# Mutating a minibinder against a DUF1642 domain-containing protein

The target was a DUF1642 domain-containing protein.

Target sequence: MKMTVVTINMTEIIAPFIKKGEWVAFEGKDYTMYAEVEDIAFVNTSGCIAVYGAWGNESVMNVGDKGWQFAEQCRKATEDEQYWEERRRVFAARGRKNNEFHPGDFASNDKAVLTVQHQDHETGIVTVLVNNSDESFQVDPKELEIYFFAEDMAG

Starting binder sequence: MSKRFFIFRLYTEDGPDGPHLIEAENEKEAREKLKERAKRYGAESAELLGEYETFAEAVVAQMRL

Backbone model:
């Protein structure tokens, strides 16, 4: 027992993995939704814990709708789940579909800085040009990290 | 200045939807934020059900609806 247990936070007892700043996954019947925890509330003698955040997944077009979920239906998000949802939100913040690249985007494959030339609508495959070179190749969008969205470089 | 929490009920062609909790500094901002969500739900109008200083208060109120 810590010497400073002046108040015992029920959320720390019931759901110790749920803290502000942690990523959690809500398990619905046929879907999963993810959020970075923004706030937590313990609701009276029922023992209910509400987890507040912006909830989203690969099926939504926005960065997530703020709302709450019962902690009992949540678990810690995996590192992969957090990575892909955070990535989706970077695209969503620009009004883009997940993994949607446009001509003029700057991206990286961990070896070179690349300029996007186009993306095939049906396959999602991205054609890129190696910067300062005439070398181009095709790559799966999930292998690319966005550096700069084309529209951001105008500002 | 400080965030507050607003609870709305949306009224759609299929009937009432909600409650919807919106974080904002005031009702005007809350209604602006609600507009985008209301559009996705096809809402024709929105009724403010309550305004609260904390998330915890808002959740308790929402659960009583």
């Amino acid at each position: 027992m810590k010497m400073t247990v002046v108040t015992i936070n029920m959320t720390e007892i019931i759901a110790p993995f749920i803290k502000k700043g942690e990523w959690v996954a809500f398990e619905g019947k046929d879907y999963t939704m993810y959020a970075e925890v923004e706030d937590i509330a313990f609701v009276n003698t029922s023992g209910c814990i509400a987890v507040y955040g912006a909830w989203g997944n690969e099926s939504v077009m926005n960065v997530g709708d703020k709302g709450w979920q019962f902690a009992e239906q949540c678990r810690k998000a995996t590192e992969d789940e957090q990575y892909w949802e955070e990535r989706r939100r970077v695209f969503a913040a620009r009004g883009r579909k997940n993994n949607e690249f446009h001509p003029g985007d700057f991206a990286s494959n961990d070896k070179a800085v690349l300029t996007v030339q186009h993306q095939d609508h049906e396959t999602g495959i991205v054609t890129v040009l190696v910067n300062n070179s005439d070398e181009s190749f095709q790559v799966d969008p999930k292998e690319l990290e966005i550096y700069f969205f084309a529209e951001d470089m105008a500002g | 200045m400080s965030k507050r929490f607003f609870i709305f009920r949306l009224y759609t062609e299929d009937g009432p939807d909600g409650p919807h909790l919106i974080e904002a500094e005031n009702e005007k901002e809350a209604r602006e934020k609600l507009k985008e969500r209301a559009k996705r739900y096809g809402a024709e109008s929105a009724e403010l059900l309550g305004e609260y200083e904390t998330f915890a208060e808002a959740v308790v109120a929402q659960m009583r609806l």

All structures and outcomes here come from computed predictions, with nothing measured at the bench.

## 1. Leu21Val, Arg37Tyr, Phe55Ile and Val59Ile

The starting binder was the first template, the design to be mutated and compared against. Its Leu21 touched target Tyr52, its Arg37 met target Asp65 and Lys66, and its Phe55 and Val59 shared a patch including target Ala50 and Trp68. With all four replaced, predicted binding was greatly reduced, and the template was kept. No reliable complex emerged, and the loss could not be assigned to any one mutation.

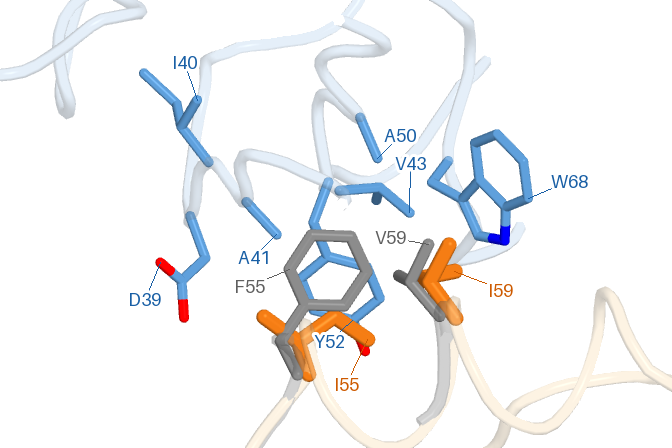
Phe55Ile and Val59Ile overlaid on the template's pose, with old side chains gray, new ones orange, and target residues, including Ala50, Tyr52 and Trp68, blue. The close-ups each come from a single predicted structure, whose polar contacts are dashed; the text counts only contacts that most of the models share.

## 2. Val59Lys

Binder Val59, on the second helix, rested against target Ala50 and Trp68. The lysine mutant scored far below the template and was dropped. It had no dependable pose, probably because a charged group is costly to bury against these nonpolar side chains.

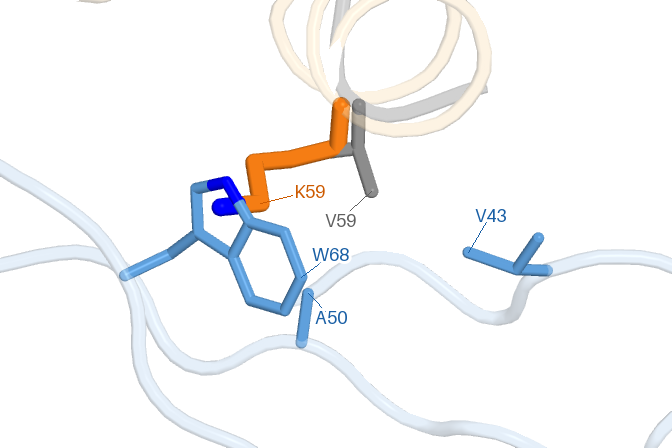
Val59Lys overlaid on the template's pose, beside target Val43, Ala50 and Trp68.

## 3. Phe55Ile

On the same helix, binder Phe55 lay across target Asp39, Ile40, Ala41, Ala50, Tyr52 and Trp68. Isoleucine alone was predicted to be severely damaging and was not retained. The binder could not be placed with confidence. Although hydrophobic, a branched isoleucine likely cannot cover the target's strands as a flat ring does.

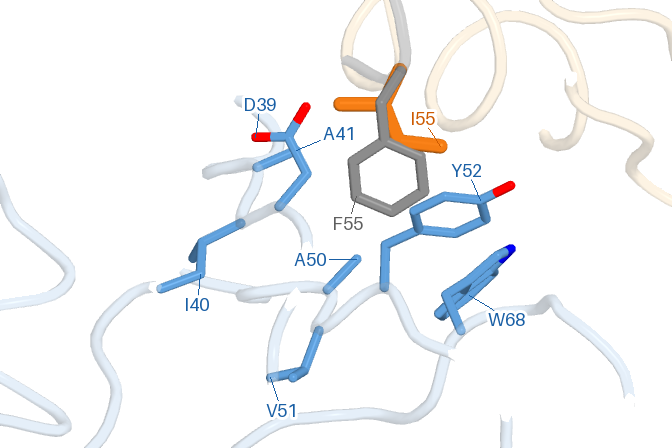
Phe55Ile superimposed on the template's pose, among target residues including Ala41, Ala50, Tyr52 and Trp68.

## 4. Leu21Arg, Val60Glu, Gln62Lys and Met63Glu

Binder Leu21 contacted target Tyr52, and binder Val60 grazed target Val43. Binder Gln62 hydrogen-bonded to target Trp68, while binder Met63 sat against target Val43, Trp68 and Phe70. Computed binding went down sharply when all four became charged, so the template stayed. No convincing complex formed. Charge on a largely nonpolar surface was a plausible cause, though a combined result cannot condemn each mutation.

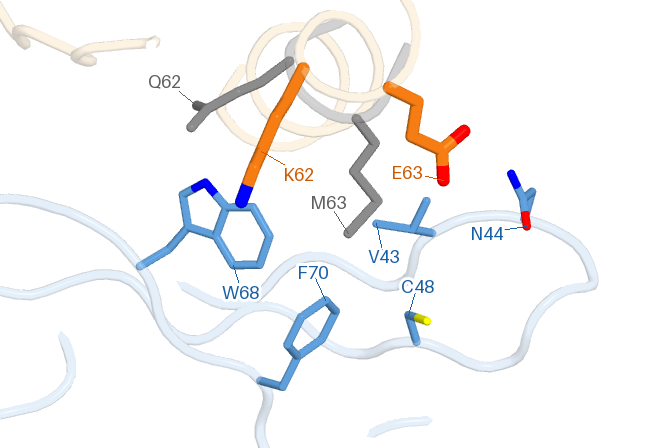
Met63Glu and Gln62Lys overlaid on the template's pose, near target Val43, Trp68 and Phe70.

## 5. Val60Glu

This mutant changed only binder Val60, on the second helix, which had scarcely reached target Val43. Glutamate was predicted to be advantageous, and the mutant became the template. Glu60 lay against target Val43 and Asn44 and hydrogen-bonded to the target's Asn44 backbone and Thr45. Its longer, polar side chain apparently engaged a loop in ways that valine could not.

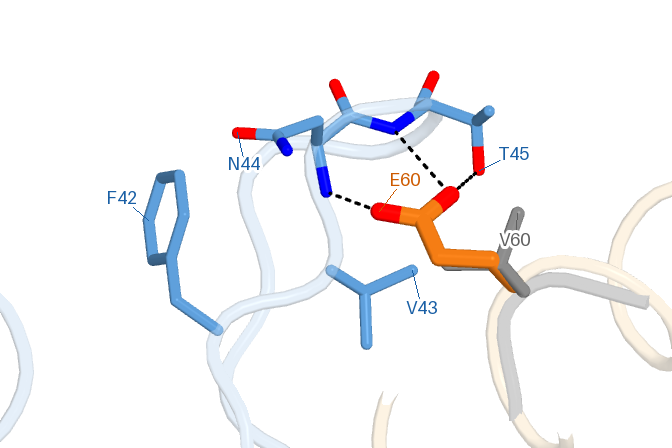
Val60Glu with target Phe42, Val43, Asn44 and Thr45.

## 6. Gln62Tyr

Binder Gln62, also on the second helix, both leaned on target Trp68 and hydrogen-bonded to it. With tyrosine, predicted binding was essentially unchanged, and the template kept glutamine. Tyr62 preserved the packing without the hydrogen bond, suggesting that the bond mattered little or that the ring compensated for it.

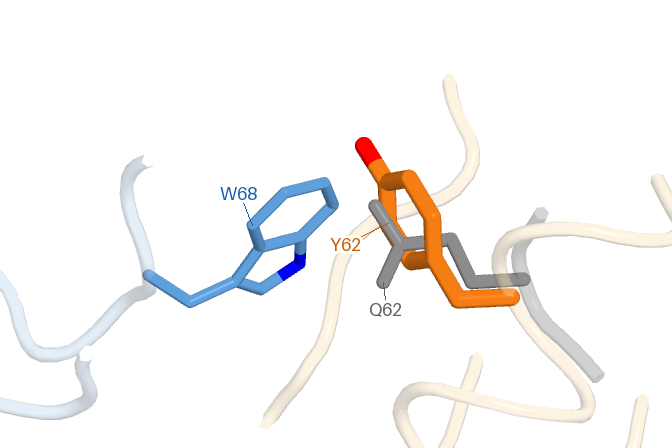
Gln62Tyr beside target Trp68.

## 7. Glu23Ile

Binder Glu23, on the second strand, packed against and hydrogen-bonded to target Tyr52. It also formed a salt bridge with target Lys66, while lying near the like charge of target Glu38. The isoleucine mutant was predicted to bind far worse and was set aside. Its placement was uncertain, but losing the polar partnerships probably outweighed any relief from repulsion.

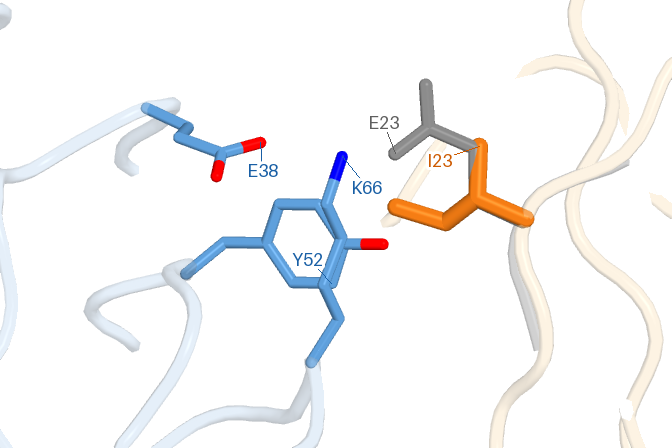
Glu23Ile laid onto the template's pose, with target Glu38, Tyr52 and Lys66.

## 8. Glu60Lys

Lysine replaced binder Glu60, which had touched target Val43 and hydrogen-bonded to the target loop at Asn44 and Thr45. Predicted binding was heavily reduced, so glutamate remained. No trustworthy pose was found. A lysine side chain cannot accept hydrogen bonds, and its length or positive charge may also have suited the loop poorly.

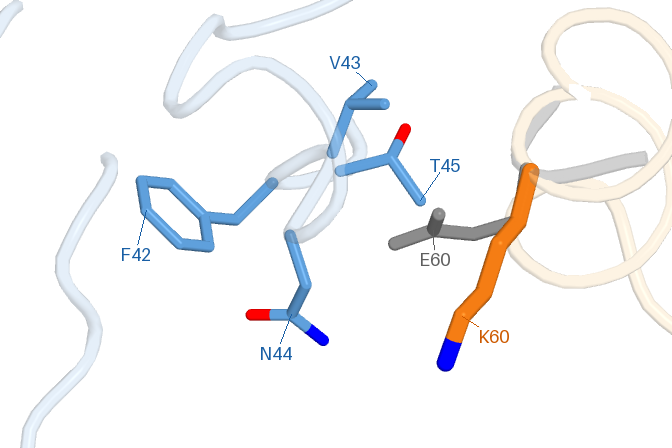
Glu60Lys overlaid on the template's pose, alongside target Phe42 through Thr45.

## 9. Leu21Arg

Binder Leu21 projected from the second strand onto target Tyr52. Arginine here scored far below the template and was rejected. The prediction settled on no clear complex. Presumably the large, charged group fitted badly where leucine had offered the ring a nonpolar surface.

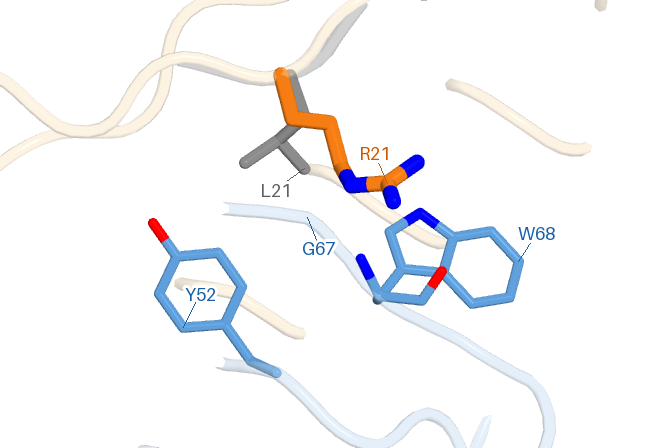
Leu21Arg superimposed on the template's pose, near target Tyr52, Gly67 and Trp68.

## 10. Phe55Met

Methionine took the place of binder Phe55, which spanned the target's strands from Asp39 across to Tyr52 and Trp68. Computed binding went down steeply, and phenylalanine was kept. There was no reliable pose to inspect, but this result from an unbranched, flexible residue suggested that the ring's shape mattered beyond its hydrophobicity.

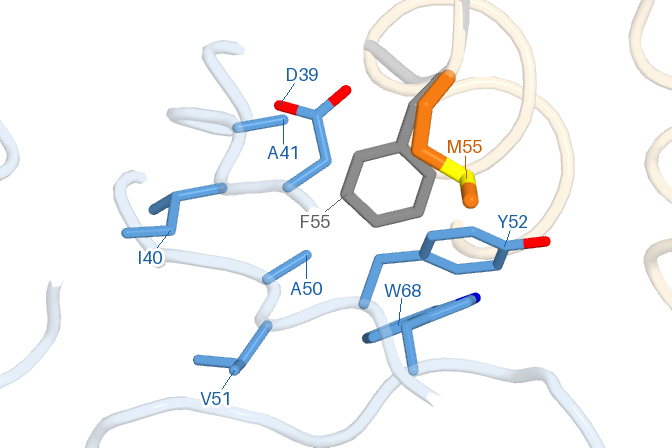
Phe55Met laid onto the template's pose, amid target residues including Asp39, Ala50, Tyr52 and Trp68.

## 11. Glu23Tyr, Phe55Val, Glu60Asp and Arg64Lys

Binder Glu23 engaged target Tyr52 and Lys66, and binder Phe55 covered the patch around target Ala50. Binder Glu60 bonded to target Asn44 and Thr45, the latter only brushed by binder Arg64. Together, the four mutations were predicted to be highly damaging, and none was kept. The binding mode was unresolved. Removing the Phe55 ring might have sufficed, so little could be learned about the conservative changes at 60 and 64.

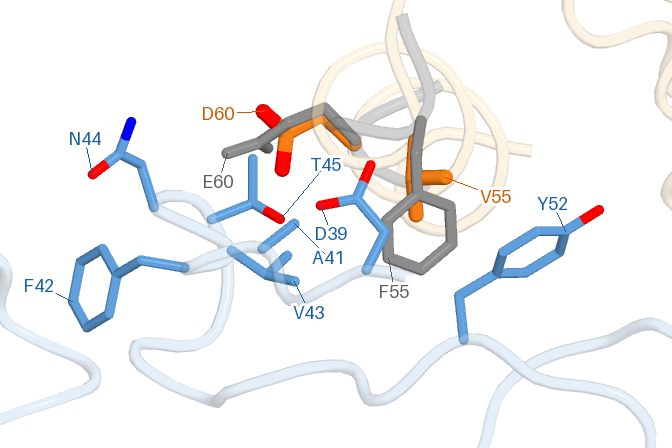
Phe55Val and Glu60Asp overlaid on the template's pose, with target residues including Ala41, Asn44, Thr45 and Tyr52.

## 12. Met63Lys

Near the end of the second helix, binder Met63 nestled against target Val43, Trp68 and Phe70. With lysine, the binder was predicted to bind much worse, leaving the template in place. No credible pose resulted. Since both side chains are long and flexible, charge in a hydrophobic cluster was the likely problem.

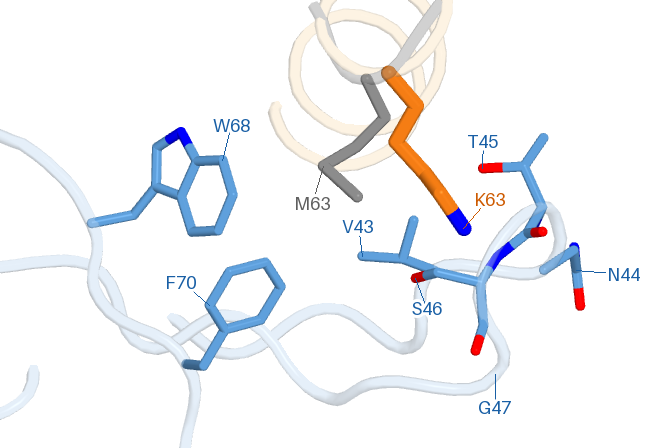
Met63Lys superimposed on the template's pose, near target residues including Val43, Trp68 and Phe70.

## 13. Ala56Asp

Binder Ala56, on the second helix, made only glancing contact with target Ala41. Aspartate greatly reduced predicted binding and was discarded. The mutant could not be positioned reliably, and the faint original contact did not explain so large a loss. There may have been too little room or water for a carboxylate.

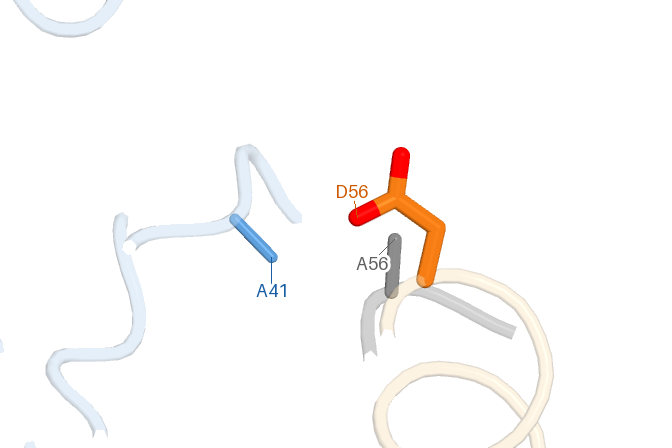
Ala56Asp laid onto the template's pose, next to target Ala41.

## 14. Leu21Met

Binder Leu21, the strand residue resting on target Tyr52, was changed to methionine. This mutant scored above the template and replaced it, carrying Glu60 along. Met21 maintained the Tyr52 contact and also reached target Trp68. Its extra reach probably bridged the two rings without the charge that arginine had brought.

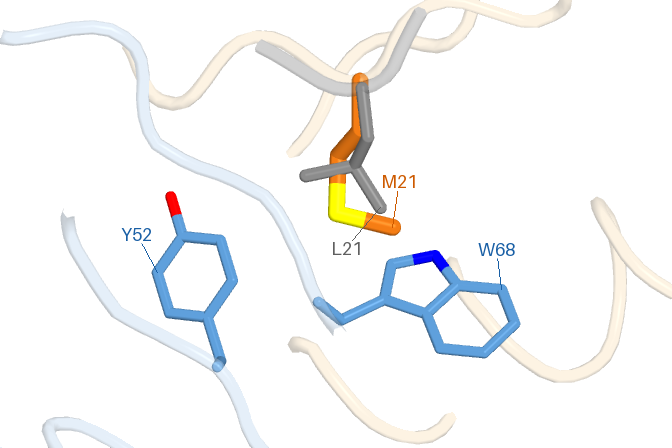
Leu21Met with target Tyr52 and Trp68.

## 15. Glu23His, Arg40Lys, Phe55Tyr and Met63Trp

Binder Glu23 and Arg40 formed salt bridges with target Lys66 and Asp65, respectively, while binder Phe55 and Met63 packed around target Trp68. Mutating all four sent computed binding far down, and the template stood. No well-defined complex was obtained. A lost salt bridge or crowding by larger aromatics could have contributed, but these effects were not separable.

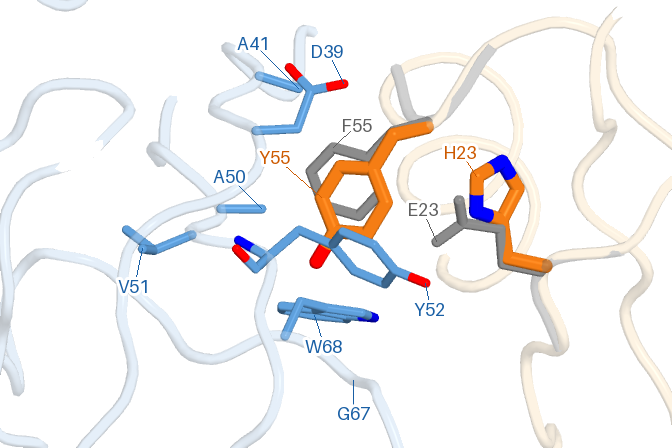
Phe55Tyr and Glu23His overlaid on the template's pose, with target residues including Asp39, Tyr52 and Trp68.

## 16. Glu23Leu

Leucine replaced binder Glu23, the partner of target Tyr52 and Lys66. The mutation was predicted to be strongly damaging and was not adopted. Leu23 still packed against Tyr52 and made a backbone hydrogen bond to it, but the salt bridge was gone.

Elsewhere, binder Glu60 lost its bonds to the target's Asn44 and Thr45 backbone, and binder Glu36 approached the like charge of target Asp65. Binder Met63 exchanged target Val43 for Cys48, and binder Phe55 gained target Val51. These scattered changes suggested that the glutamate's polar contacts had helped align the whole binder.

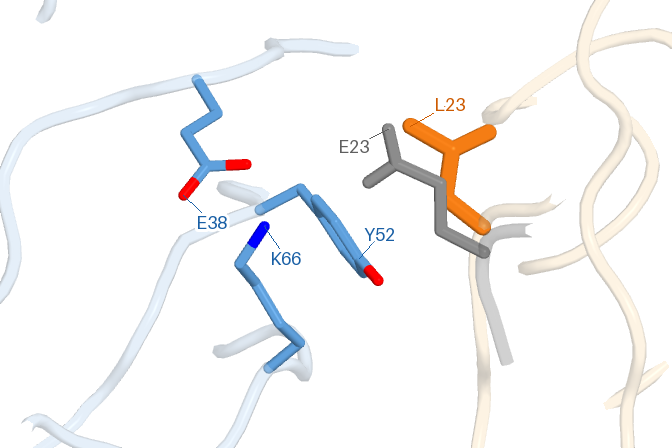
Glu23Leu with target Glu38, Tyr52 and Lys66.

## 17. Phe55Arg

Arginine was substituted for binder Phe55, whose neighbors on the target included Asp39, Ala50, Tyr52 and Trp68. The mutant scored far below the template and went no further. Its pose was indeterminate. Any attraction to Asp39 seemingly failed to repay the cost of putting charge on a mostly nonpolar patch.

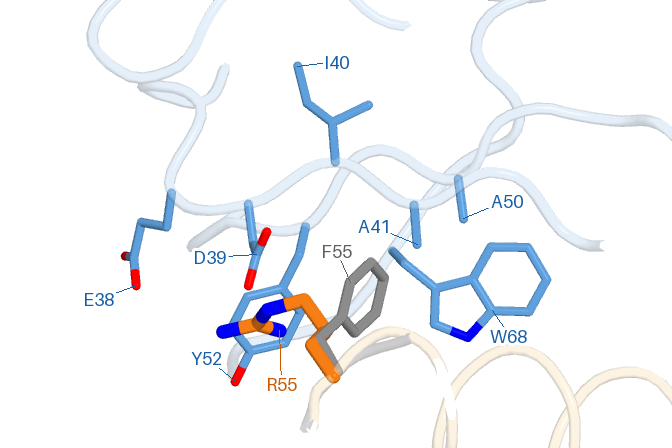
Phe55Arg laid onto the template's pose, near target residues including Glu38, Asp39, Tyr52 and Trp68.

## 18. Phe55Lys

Binder Phe55, seated on that same target patch, next became lysine. Predicted binding was drastically reduced, and the template was retained. Again no dependable complex appeared. Lysine likely combined two drawbacks, a buried charge and the absence of a broad ring.

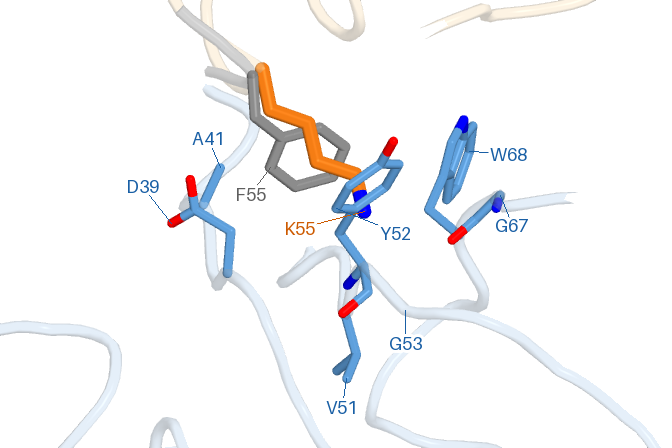
Phe55Lys superimposed on the template's pose, among target residues including Asp39, Ala41, Tyr52 and Trp68.

## 19. Leu34Ala, Ala56Ser, Glu60Asn and Arg64Phe

Binder Leu34, on the first helix, had no persistent target contact, and binder Ala56 and Arg64 merely skimmed target Ala41 and Thr45, respectively. Binder Glu60 hydrogen-bonded to target Asn44 and Thr45. Predicted binding was improved by the four mutations together, and all entered the template.

Asn60 hydrogen-bonded to the backbone of target Phe42 and Asn44 and to the Asn44 side chain, while Phe64 settled against target Thr45. Ala34 and Ser56 added no contacts. Binder Val59 lost target Ala50, and binder Met63 lost target Phe70. An amide that both donates and accepts hydrogen bonds, together with new packing, may have gripped the loop better, but no mutation was tested alone.

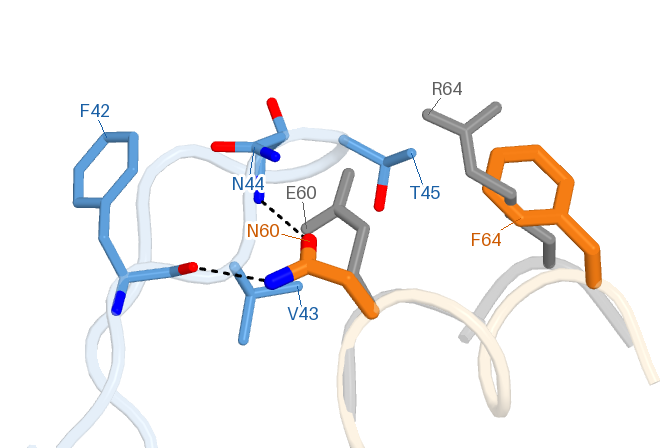
Glu60Asn and Arg64Phe with target Phe42, Val43, Asn44 and Thr45.

## What the target wants from a binder

Mutant 19 was the best design overall, with a confidently modelled interface and predicted binding far better than at the start. It carried Leu21Met, Leu34Ala, Ala56Ser, Val60Asn and Arg64Phe.

Final binder sequence: MSKRFFIFRLYTEDGPDGPHMIEAENEKEAREKAKERAKRYGAESAELLGEYETFSEAVNAQMFL

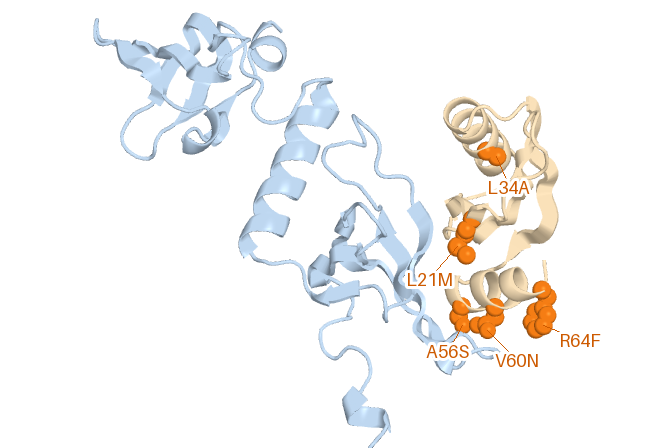
The final complex, with the target pale blue, the binder pale orange, and side chains that differ from the start as orange spheres.

The predictions favored nonpolar cover for the target's strands around Val43, Ala50, Tyr52 and Trp68. On the binder, that meant phenylalanine at 55, valine at 59 and methionine at 21 and 63. Position 62 tolerated either glutamine or tyrosine against target Trp68.

Around this core, they favored specific polar partners. Binder Glu23 paired with target Tyr52 and Lys66, and binder Arg37 and Arg40 paired with target Asp65, although neither arginine was mutated alone. The target's Phe42 to Thr45 stretch suited a hydrogen-bonding residue at binder position 60, either glutamate or, in the final combination with Phe64, asparagine.

The changes to avoid in the binder, according to the predictions, were positive charge at 21, 55, 59, 60 or 63, aspartate in place of a small neutral residue at 56, an aliphatic residue at 23, and loss of the ring at 55, even to another hydrophobic side chain.